Mutating a minibinder against a VRR-NUC domain-containing protein

The chemical problem at this site is how to cover a mixed surface. The target, a VRR-NUC domain-containing protein from Nocardiopsis, presents aromatic and aliphatic side chains on its strands, bordered by a helix and by loops bearing polar and charged groups. A binder has to fit the oily parts while accommodating the polar ones.

The target sequence, which may be one domain of the protein, is: MTIADRAAPATETGTIENEIEAYLLESCRAVGFLCWKFTSPGRAGVPDRVVIAPQATVFVEVKRPGGRLRPLQEAVKAKMLRAGAAVYVVDSRSAVDALIAELAAD

The starting design, a 90-residue minibinder, is: MEEYEWKGLDSPKSQRKLINQLRGVIAVFIVLEPDDDSMLKGAIGLLEIFKQPLDKVKFTKELRKEYKKLIKKFKKVIKEIKKRVKKANQ

A model of the two together, with the target as the first chain:
């Protein structure tokens, strides 16, 4: 990443991610799932949300479209997966729809 | 407390899935070793949600015993988080 890349005006990444996270929260509410904030200021790399559904509890990281997990996020995800947790990354409204459909099945 | 309704837990298969769900949640708090108030509050809230099936679900005798063991384990993990939070706030 160059200095010029950092200086260029860009769509606020947090704004796009906030819209996707709000959609996740709204979608969970519509089907009766809990969607709680999981991220903490003192704990880097943890997923943003925990979603509680009748047949599954999953941790969800929200990213902008095409966004990649940062190295610390990847390490935390790997640790959680190895421990037996389900961790998903959603980067669009359609990814949220797919997740909700998967959790609602069964 | 959030309104959450535990549904579809009439069969041993579904009750086994719930047990695995809780085991996974507990494992997250074990491996992350949190030491902040926010994570502690989250763990306590999850404990309260996951305690509800003991009163609402007709577990088989064997699966109820297993579930109670997991709730006891989660309480112990939360106690360790409380110790870490207290130490971190000194």
């Amino acid at each position: 990443m160059t200095i010029a890349d950092r200086a260029a005006p860009a769509t606020e990444t947090g704004t796009i991610e906030n819209e996707i996270e709000a959609y996740l929260l709204e979608s969970c509410r519509a089907v009766g799932f809990l969607c709680w904030k999981f991220t903490s200021p003192g704990r880097a790399g943890v997923p943003d949300r925990v979603v509680i559904a009748p047949q599954a509890t999953v941790f969800v990281e929200v990213k902008r479209p095409g966004g990649r997990l940062r190295p610390l996020q990847e390490a935390v995800k790997a640790k959680m997966l190895r421990a037996g947790a389900a961790v998903y990354v959603v980067d669009s409204r359609s990814a949220v729809d797919a997740l909700i459909a998967e959790l609602a099945a069964d | 407390m959030e309104e959450y309704e535990w549904k579809g837990l009439d069969s041993p298969k579904s009750q086994r899935k719930l047990i695995n769900q809780l085991r996974g949640v507990i494992a997250v708090f074990i491996v992350l070793e949190p030491d902040d108030d926010s994570m502690l509050k989250g763990a306590i809230g999850l404990l309260e949600i996951f305690k509800q099936p003991l009163d609402k679900v007709k577990f088989t005798k064997e699966l109820r015993k297993e579930y109670k063991k997991l709730i006891k384990k989660f309480k112990k993990v939360i106690k360790e988080i409380k110790k870490r939070v207290k130490k971190a706030n000194q």

All structures and binding outcomes here are a model's in silico predictions, and none has been measured. Each design adds a mutation to the incumbent, meaning the best binder so far, and is compared with it. Mutations are always in the binder, which meets the target mainly through its first two helices and nearby loops.

The first design is Met39Phe, in the binder's second helix, where the methionine rests against target Phe38. In silico, the variant's affinity improves over the starting design. The new ring keeps that contact and extends to target Ser40, Arg43 and Val46. A broad, rigid side chain probably covers this loop more fully than a slender methionine does. Phe39 is carried forward.

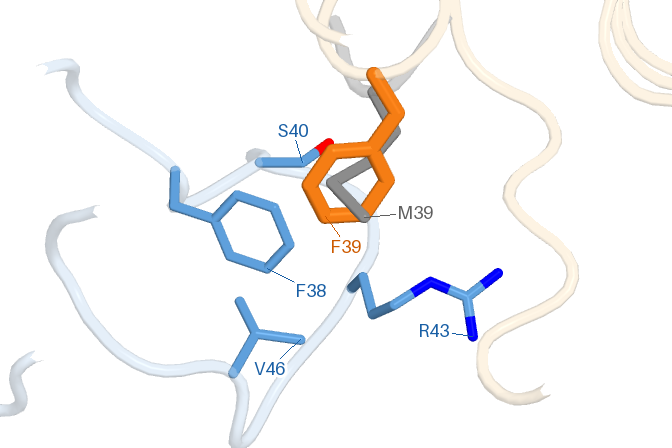
Met39Phe beside target Phe38, Ser40, Arg43 and Val46, with the old side chain in gray, the new one in orange and the target's residues in blue. Dashes in these pictures mark polar contacts in a single prediction; a bond that most other predictions lack is treated as absent in the text.

Gly42Lys adds a side chain one turn along the same helix, where the glycine only grazes target Trp36. The change is predicted to help binding greatly. The lysine lies against target Phe38 and forms a hydrogen bond with the backbone of target Thr39. Its methylene groups plausibly fill space that glycine leaves empty, and replacing a glycine may also steady the helix. Lys42 joins Phe39 in the incumbent.

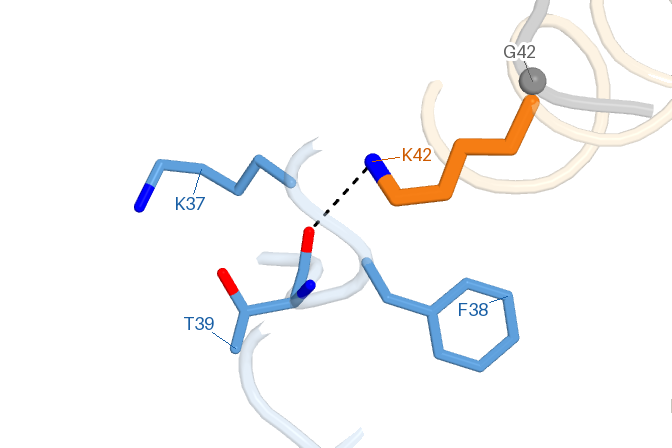
Gly42Lys with target Lys37, Phe38 and Thr39.

Leu32Val shortens a residue at the end of the first helix. The leucine contacts target Phe38, and its backbone makes a hydrogen bond to target Arg43. By the model's reckoning, the variant is a much weaker binder than the incumbent. Valine retains the hydrogen bond and touches target Arg43 and Val46, but no longer reaches Phe38. Losing that packing is the likely cost, and a new salt bridge from binder Asp35 to Arg43 does not make up for it. Leu32 stays.

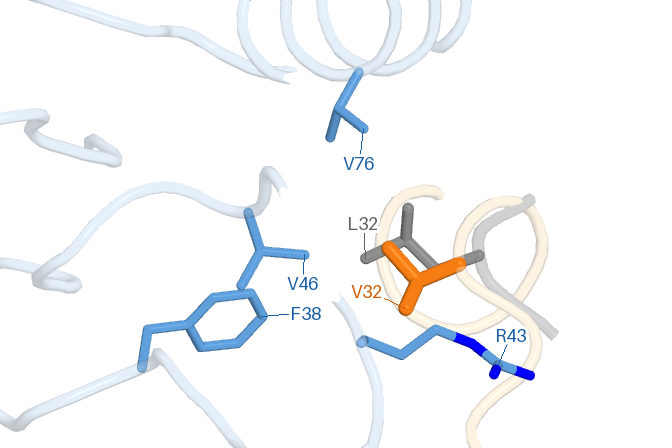
Leu32Val with target Phe38, Arg43, Val46 and Val76.

Phe29Ala removes a ring from the first helix that also leans on target Phe38. In this model, the mutation appears to leave the binder far worse at binding the target. Alanine makes no lasting contact with the target, and binder Phe39 loses touch with target Ser40. The missing ring probably leaves a hollow among the nonpolar side chains around Phe38, so Phe29 is kept.

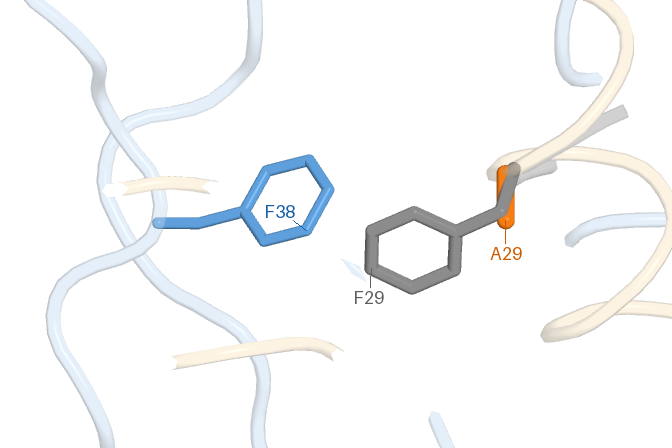
Phe29Ala with target Phe38.

Lys42Ser replaces the lysine that lies on target Phe38 and bonds to the backbone of target Thr39. The mutation appears to impair predicted binding. Serine only brushes target Lys37 and Phe38, although binder Ser38 picks up a hydrogen bond to the Thr39 backbone. Like glycine, serine seems to offer too little nonpolar surface to cover the target's ring. The incumbent keeps Lys42.

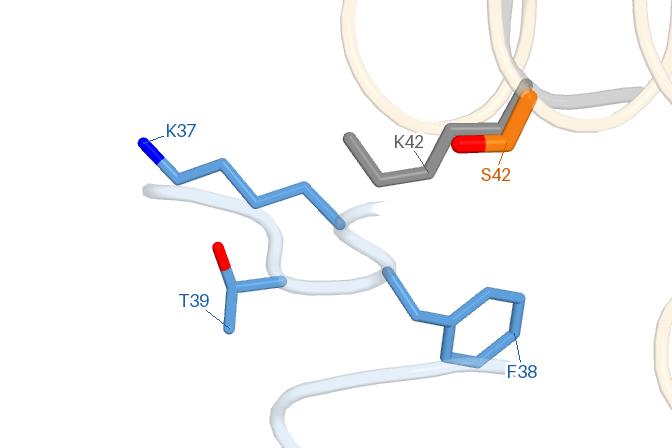
Lys42Ser with target Lys37, Phe38 and Thr39.

Val31Phe enlarges a first-helix residue that sits against Lys79 and Ala83 in the target's helix, with a backbone hydrogen bond to Lys79. In silico, affinity declines sharply relative to the incumbent. The phenylalanine touches target Lys79 and Met80, while the Ala83 contact and the hydrogen bond disappear. A bulky, rigid ring may be hard to seat between the two helices. Val31 remains.

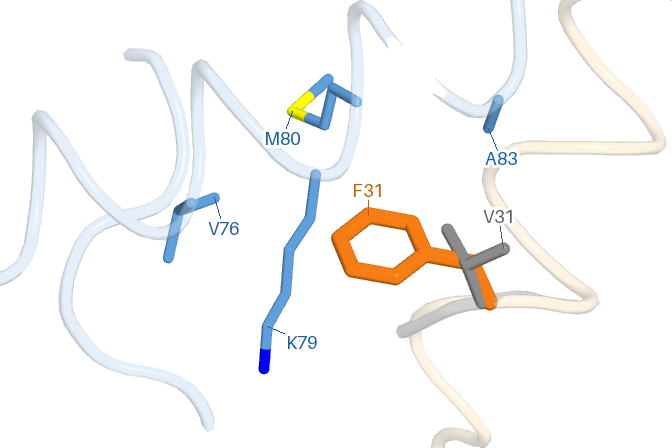
Val31Phe with target Val76, Lys79, Met80 and Ala83.

Tyr4Trp alters the binder's N-terminal loop. The tyrosine nestles among target Phe33, Leu34, Ile52, Ala53 and Pro54 and makes a hydrogen bond to the Ala53 backbone. The change is predicted to hurt binding badly. Tryptophan touches the same residues but lacks the hydrogen bond. That loss, or a poorer fit of the larger ring, could account for the decline, and Tyr4 is retained.

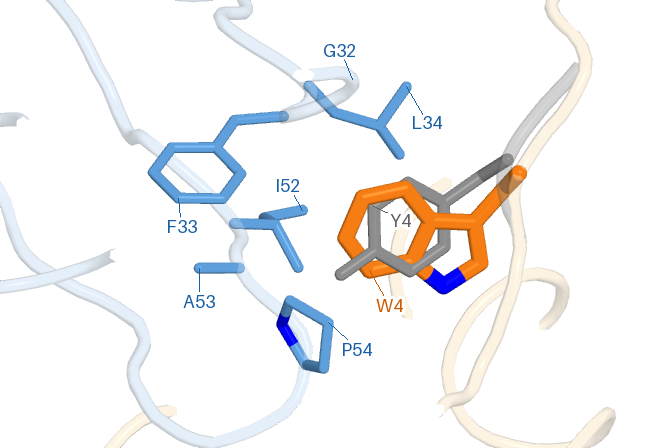
Tyr4Trp with target Gly32, Phe33, Leu34, Ile52, Ala53 and Pro54.

Lys7Tyr lies in the same loop, where the lysine makes only glancing contact with target Pro54. By the model's reckoning, this variant binds far more weakly than the incumbent. The tyrosine does settle on Pro54, and hydrogen bonds from binder Tyr4 and Gln21 to the target backbone rearrange. Aromatic rings often pair well with proline, so the contacts offer no clear explanation. Lys7 stays.

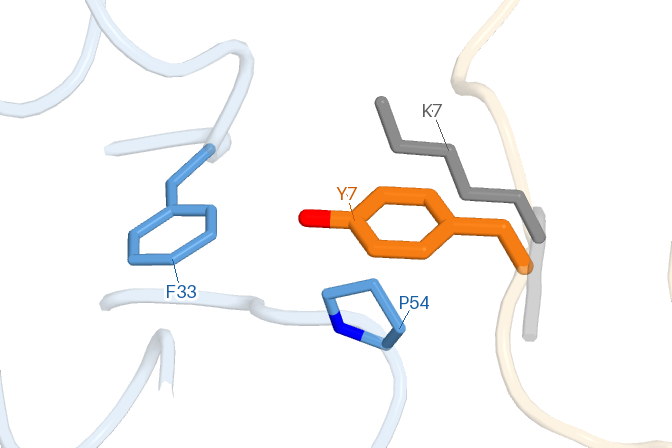
Lys7Tyr with target Phe33 and Pro54.

Lys42Thr returns to the lysine that contacts target Phe38 and the backbone of target Thr39. In this model, the binder appears no better or worse at binding the target. Threonine gives up the hydrogen bond but still packs against Phe38, presumably through the methyl group that serine lacks. Read alongside glycine and serine, this suggests that covering Phe38 matters more than the lysine's charge or hydrogen bond. With no predicted gain, Lys42 stays.

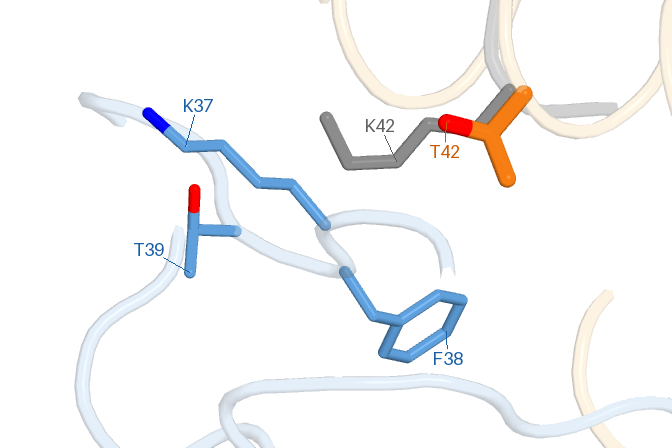
Lys42Thr with target Lys37, Phe38 and Thr39.

Leu32Glu puts a charge in place of the leucine that touches target Phe38 and bonds through its backbone to target Arg43. The mutation appears to impair computed binding severely. Glutamate keeps the backbone bond and forms salt bridges with target Arg43 and Lys79, yet it leaves Phe38, as valine does. Ion pairs must compete with water, and here they seem a poor exchange for nonpolar packing. Leu32 is kept.

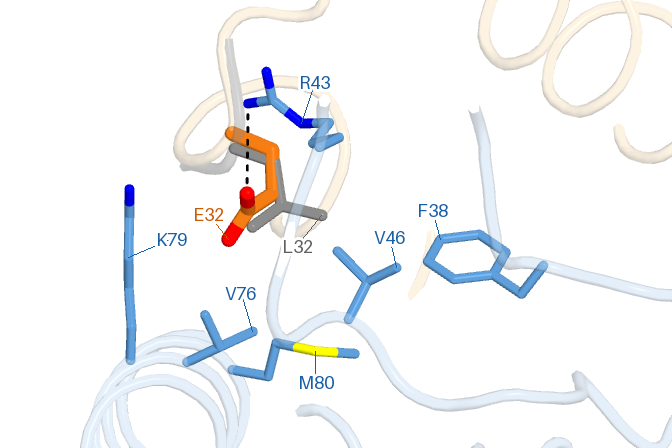
Leu32Glu with target Phe38, Arg43, Val46, Val76, Lys79 and Met80.

Lys7Met swaps the loop lysine, which just brushes target Pro54, for an uncharged side chain of similar length. In silico, affinity falls steeply relative to the incumbent. Methionine is equally marginal against Pro54, and the contacts again do not explain the result. Both replacements remove a positive charge and add hydrophobic surface, which might disturb the loop, but that is conjecture. Lys7 remains.

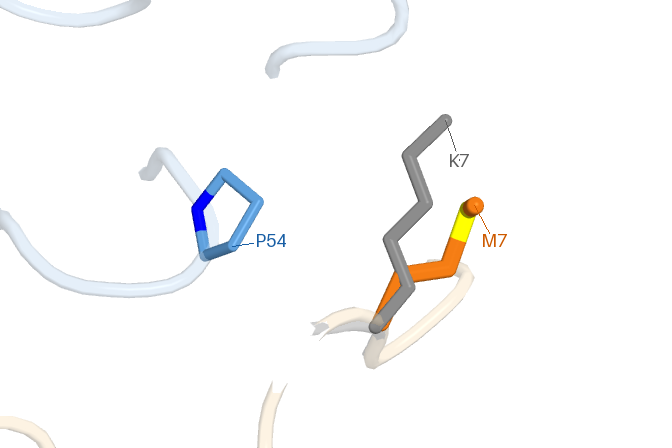
Lys7Met with target Pro54.

Ala27Trp places a large ring on the first helix, where the alanine meets target Ala83. The change is predicted to hurt binding. For all its size, tryptophan still contacts only Ala83, while binder Gln21 shifts a hydrogen bond and loses its packing on target Gln55. The added bulk may nudge the helix without finding a pocket to fill. Ala27 is retained.

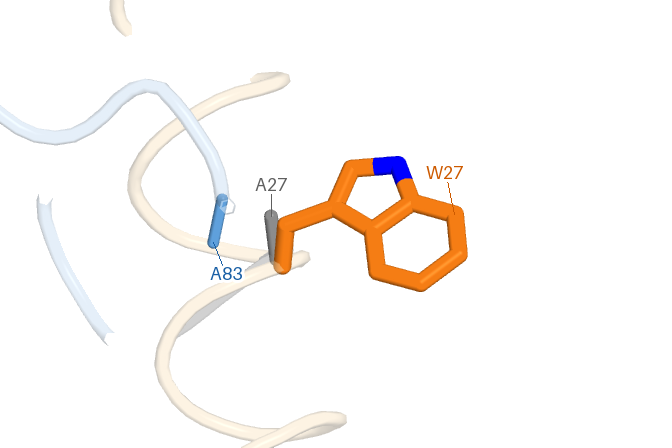
Ala27Trp with target Ala83.

Phe39Asp exchanges the ring spanning target Phe38, Ser40, Arg43 and Val46 for a short acid. By the model's reckoning, the variant is a weaker binder than the incumbent. Aspartate makes a hydrogen bond to Ser40 and a salt bridge to Arg43, but gives up the packing on Phe38 and Val46. Together with the methionine comparison, this suggests that broad nonpolar coverage suits the position better than polar pairing. Phe39 stays.

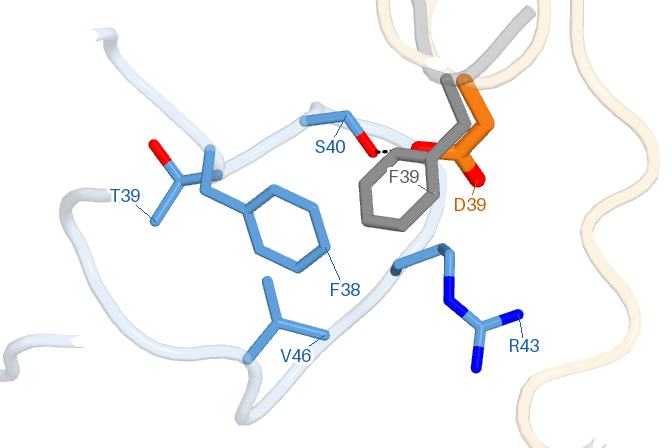
Phe39Asp with target Phe38, Thr39, Ser40, Arg43 and Val46.

Gln21Ile changes a first-helix residue that lies along target Gln55, Ala56 and Thr57, with hydrogen bonds to Thr57 and the backbones of target Ala53 and Pro54. In this model, the mutation appears to leave the binder worse at binding the target. Isoleucine preserves the packing but makes none of the hydrogen bonds. The polar groups of this target turn probably need a partner such as the glutamine amide, and Gln21 is kept.

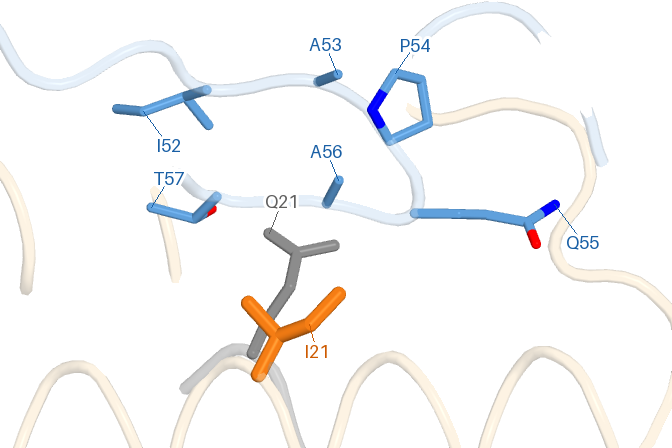
Gln21Ile with target Ile52, Ala53, Pro54, Gln55, Ala56 and Thr57.

Val28Leu adds one carbon to a first-helix residue set among target Phe38, Phe59 and Met80. The mutation appears to impair modelled binding heavily. Leucine has the same neighbors, so its own contacts do not reveal the cause. One possibility is that valine already fills the space and a longer side chain displaces the helix, which would fit the rearranged contacts of binder Gln21. Val28 remains.

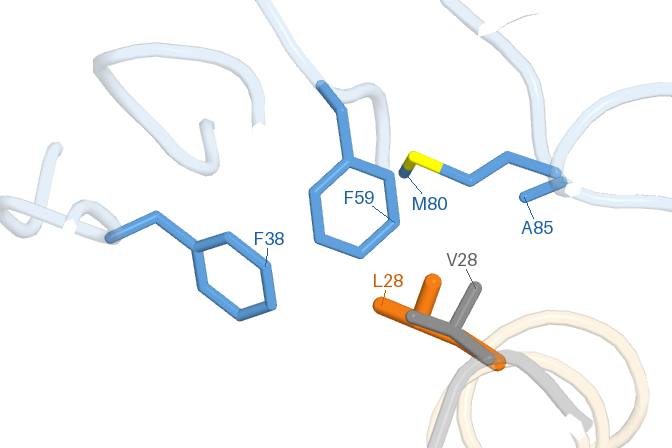
Val28Leu with target Phe38, Phe59, Met80 and Ala85.

Gly24Ser adds a small side chain to the first helix, where the glycine skims target Gly84. In silico, the variant's affinity improves over the incumbent. Serine makes only faint contact with target Gly84 and Ala85, and binder Trp6 loses its contact with target Pro54, so the contacts do not account for the gain. Serine may stiffen the helix or take up a little slack. Ser24 is carried forward with Phe39 and Lys42.

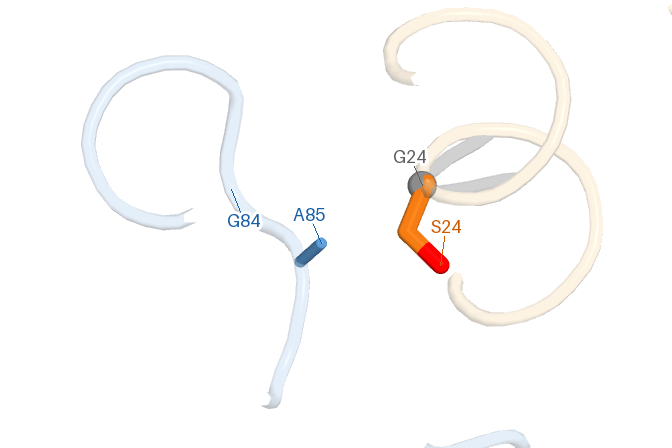
Gly24Ser with target Gly84 and Ala85.

Ile49Lys introduces a charge into the second helix, where the isoleucine rests on target Leu34 and Trp36. The change is predicted to hurt binding substantially. Lysine still touches both, but nearby binder Tyr4 lets go of target Phe33, and binder Trp6 of target Ile52. A flexible, charged side chain is probably a poor substitute for a branched hydrocarbon on this oily patch. Ile49 stays.

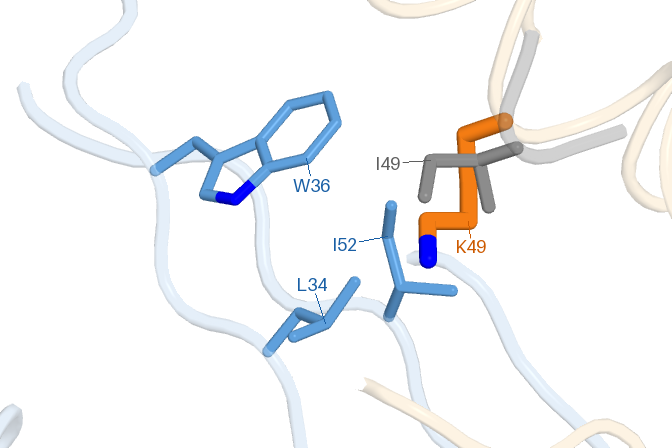
Ile49Lys with target Leu34, Trp36 and Ile52.

Ser14Asp sits early in the first helix, where the serine hardly reaches target Gln55. By the model's reckoning, the variant is about as good a binder as the incumbent. Aspartate remains just as peripheral, and a new hydrogen bond from binder Lys17 to Gln55 brings no evident benefit. The position probably faces enough solvent to accept either residue. Ser14 is retained.

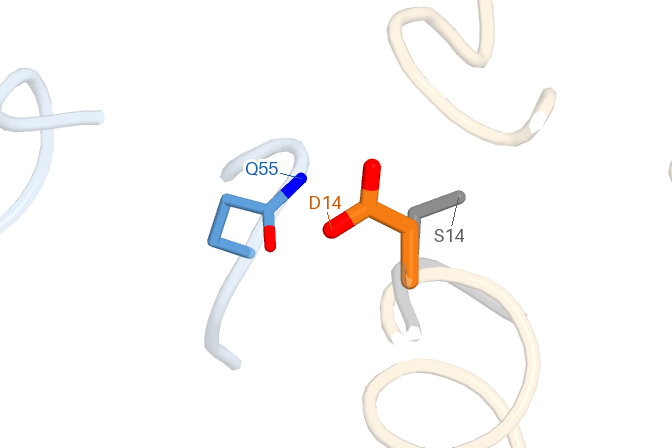
Ser14Asp with target Gln55.

Val31Met lengthens the valine that lies against target Lys79 and Ala83. In this model, the binder appears neither better nor worse at binding the target. Methionine trades Ala83 for target Met80, just as phenylalanine does, so that trade alone is unlikely to explain the ring's large predicted penalty. A flexible chain can probably adapt where a rigid ring cannot. Val31 is kept.

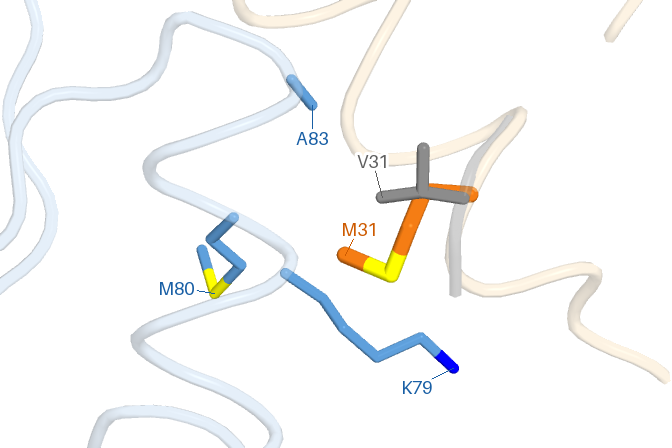
Val31Met with target Lys79, Met80 and Ala83.

The best design overall is Gly24Ser/Met39Phe/Gly42Lys. It is predicted to bind far better than the starting design, and its interface is modelled with confidence.

Its sequence is: MEEYEWKGLDSPKSQRKLINQLRSVIAVFIVLEPDDDSFLKKAIGLLEIFKQPLDKVKFTKELRKEYKKLIKKFKKVIKEIKKRVKKANQ

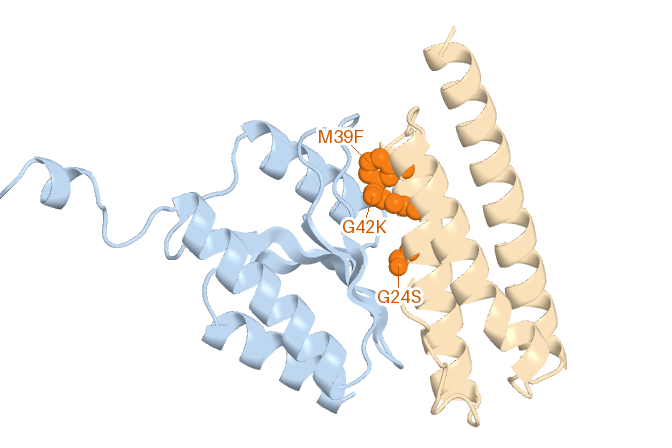
The final complex, with the target in pale blue, the binder in pale orange and the side chains that differ from the start as orange spheres.

The predictions favor, above all, nonpolar coverage of target Phe38, supplied by binder Phe29, Leu32, Phe39 and Lys42. That means rings at 29 and 39, leucine's reach at 32, and enough hydrocarbon at 42 to touch Phe38, whether from lysine or threonine. On the neighboring patch around target Leu34, Trp36 and Ile52, they favor isoleucine over lysine at binder position 49 and tyrosine over tryptophan at 4.

Along the first helix, the model prefers modest side chains: serine at 24, alanine at 27, valine at 28, and valine or flexible methionine at 31. Hydrogen bonding appears valuable at binder Gln21, whose amide meets the target turn ending at Thr57. Binder Lys7 is favored for reasons the contacts leave open, while position 14 accepts serine or aspartate. The predictions argue against adding bulk at 27 or 28, placing a ring at 31, putting charge against target Leu34 and Trp36, and trading packing on target Phe38 for salt bridges to Arg43.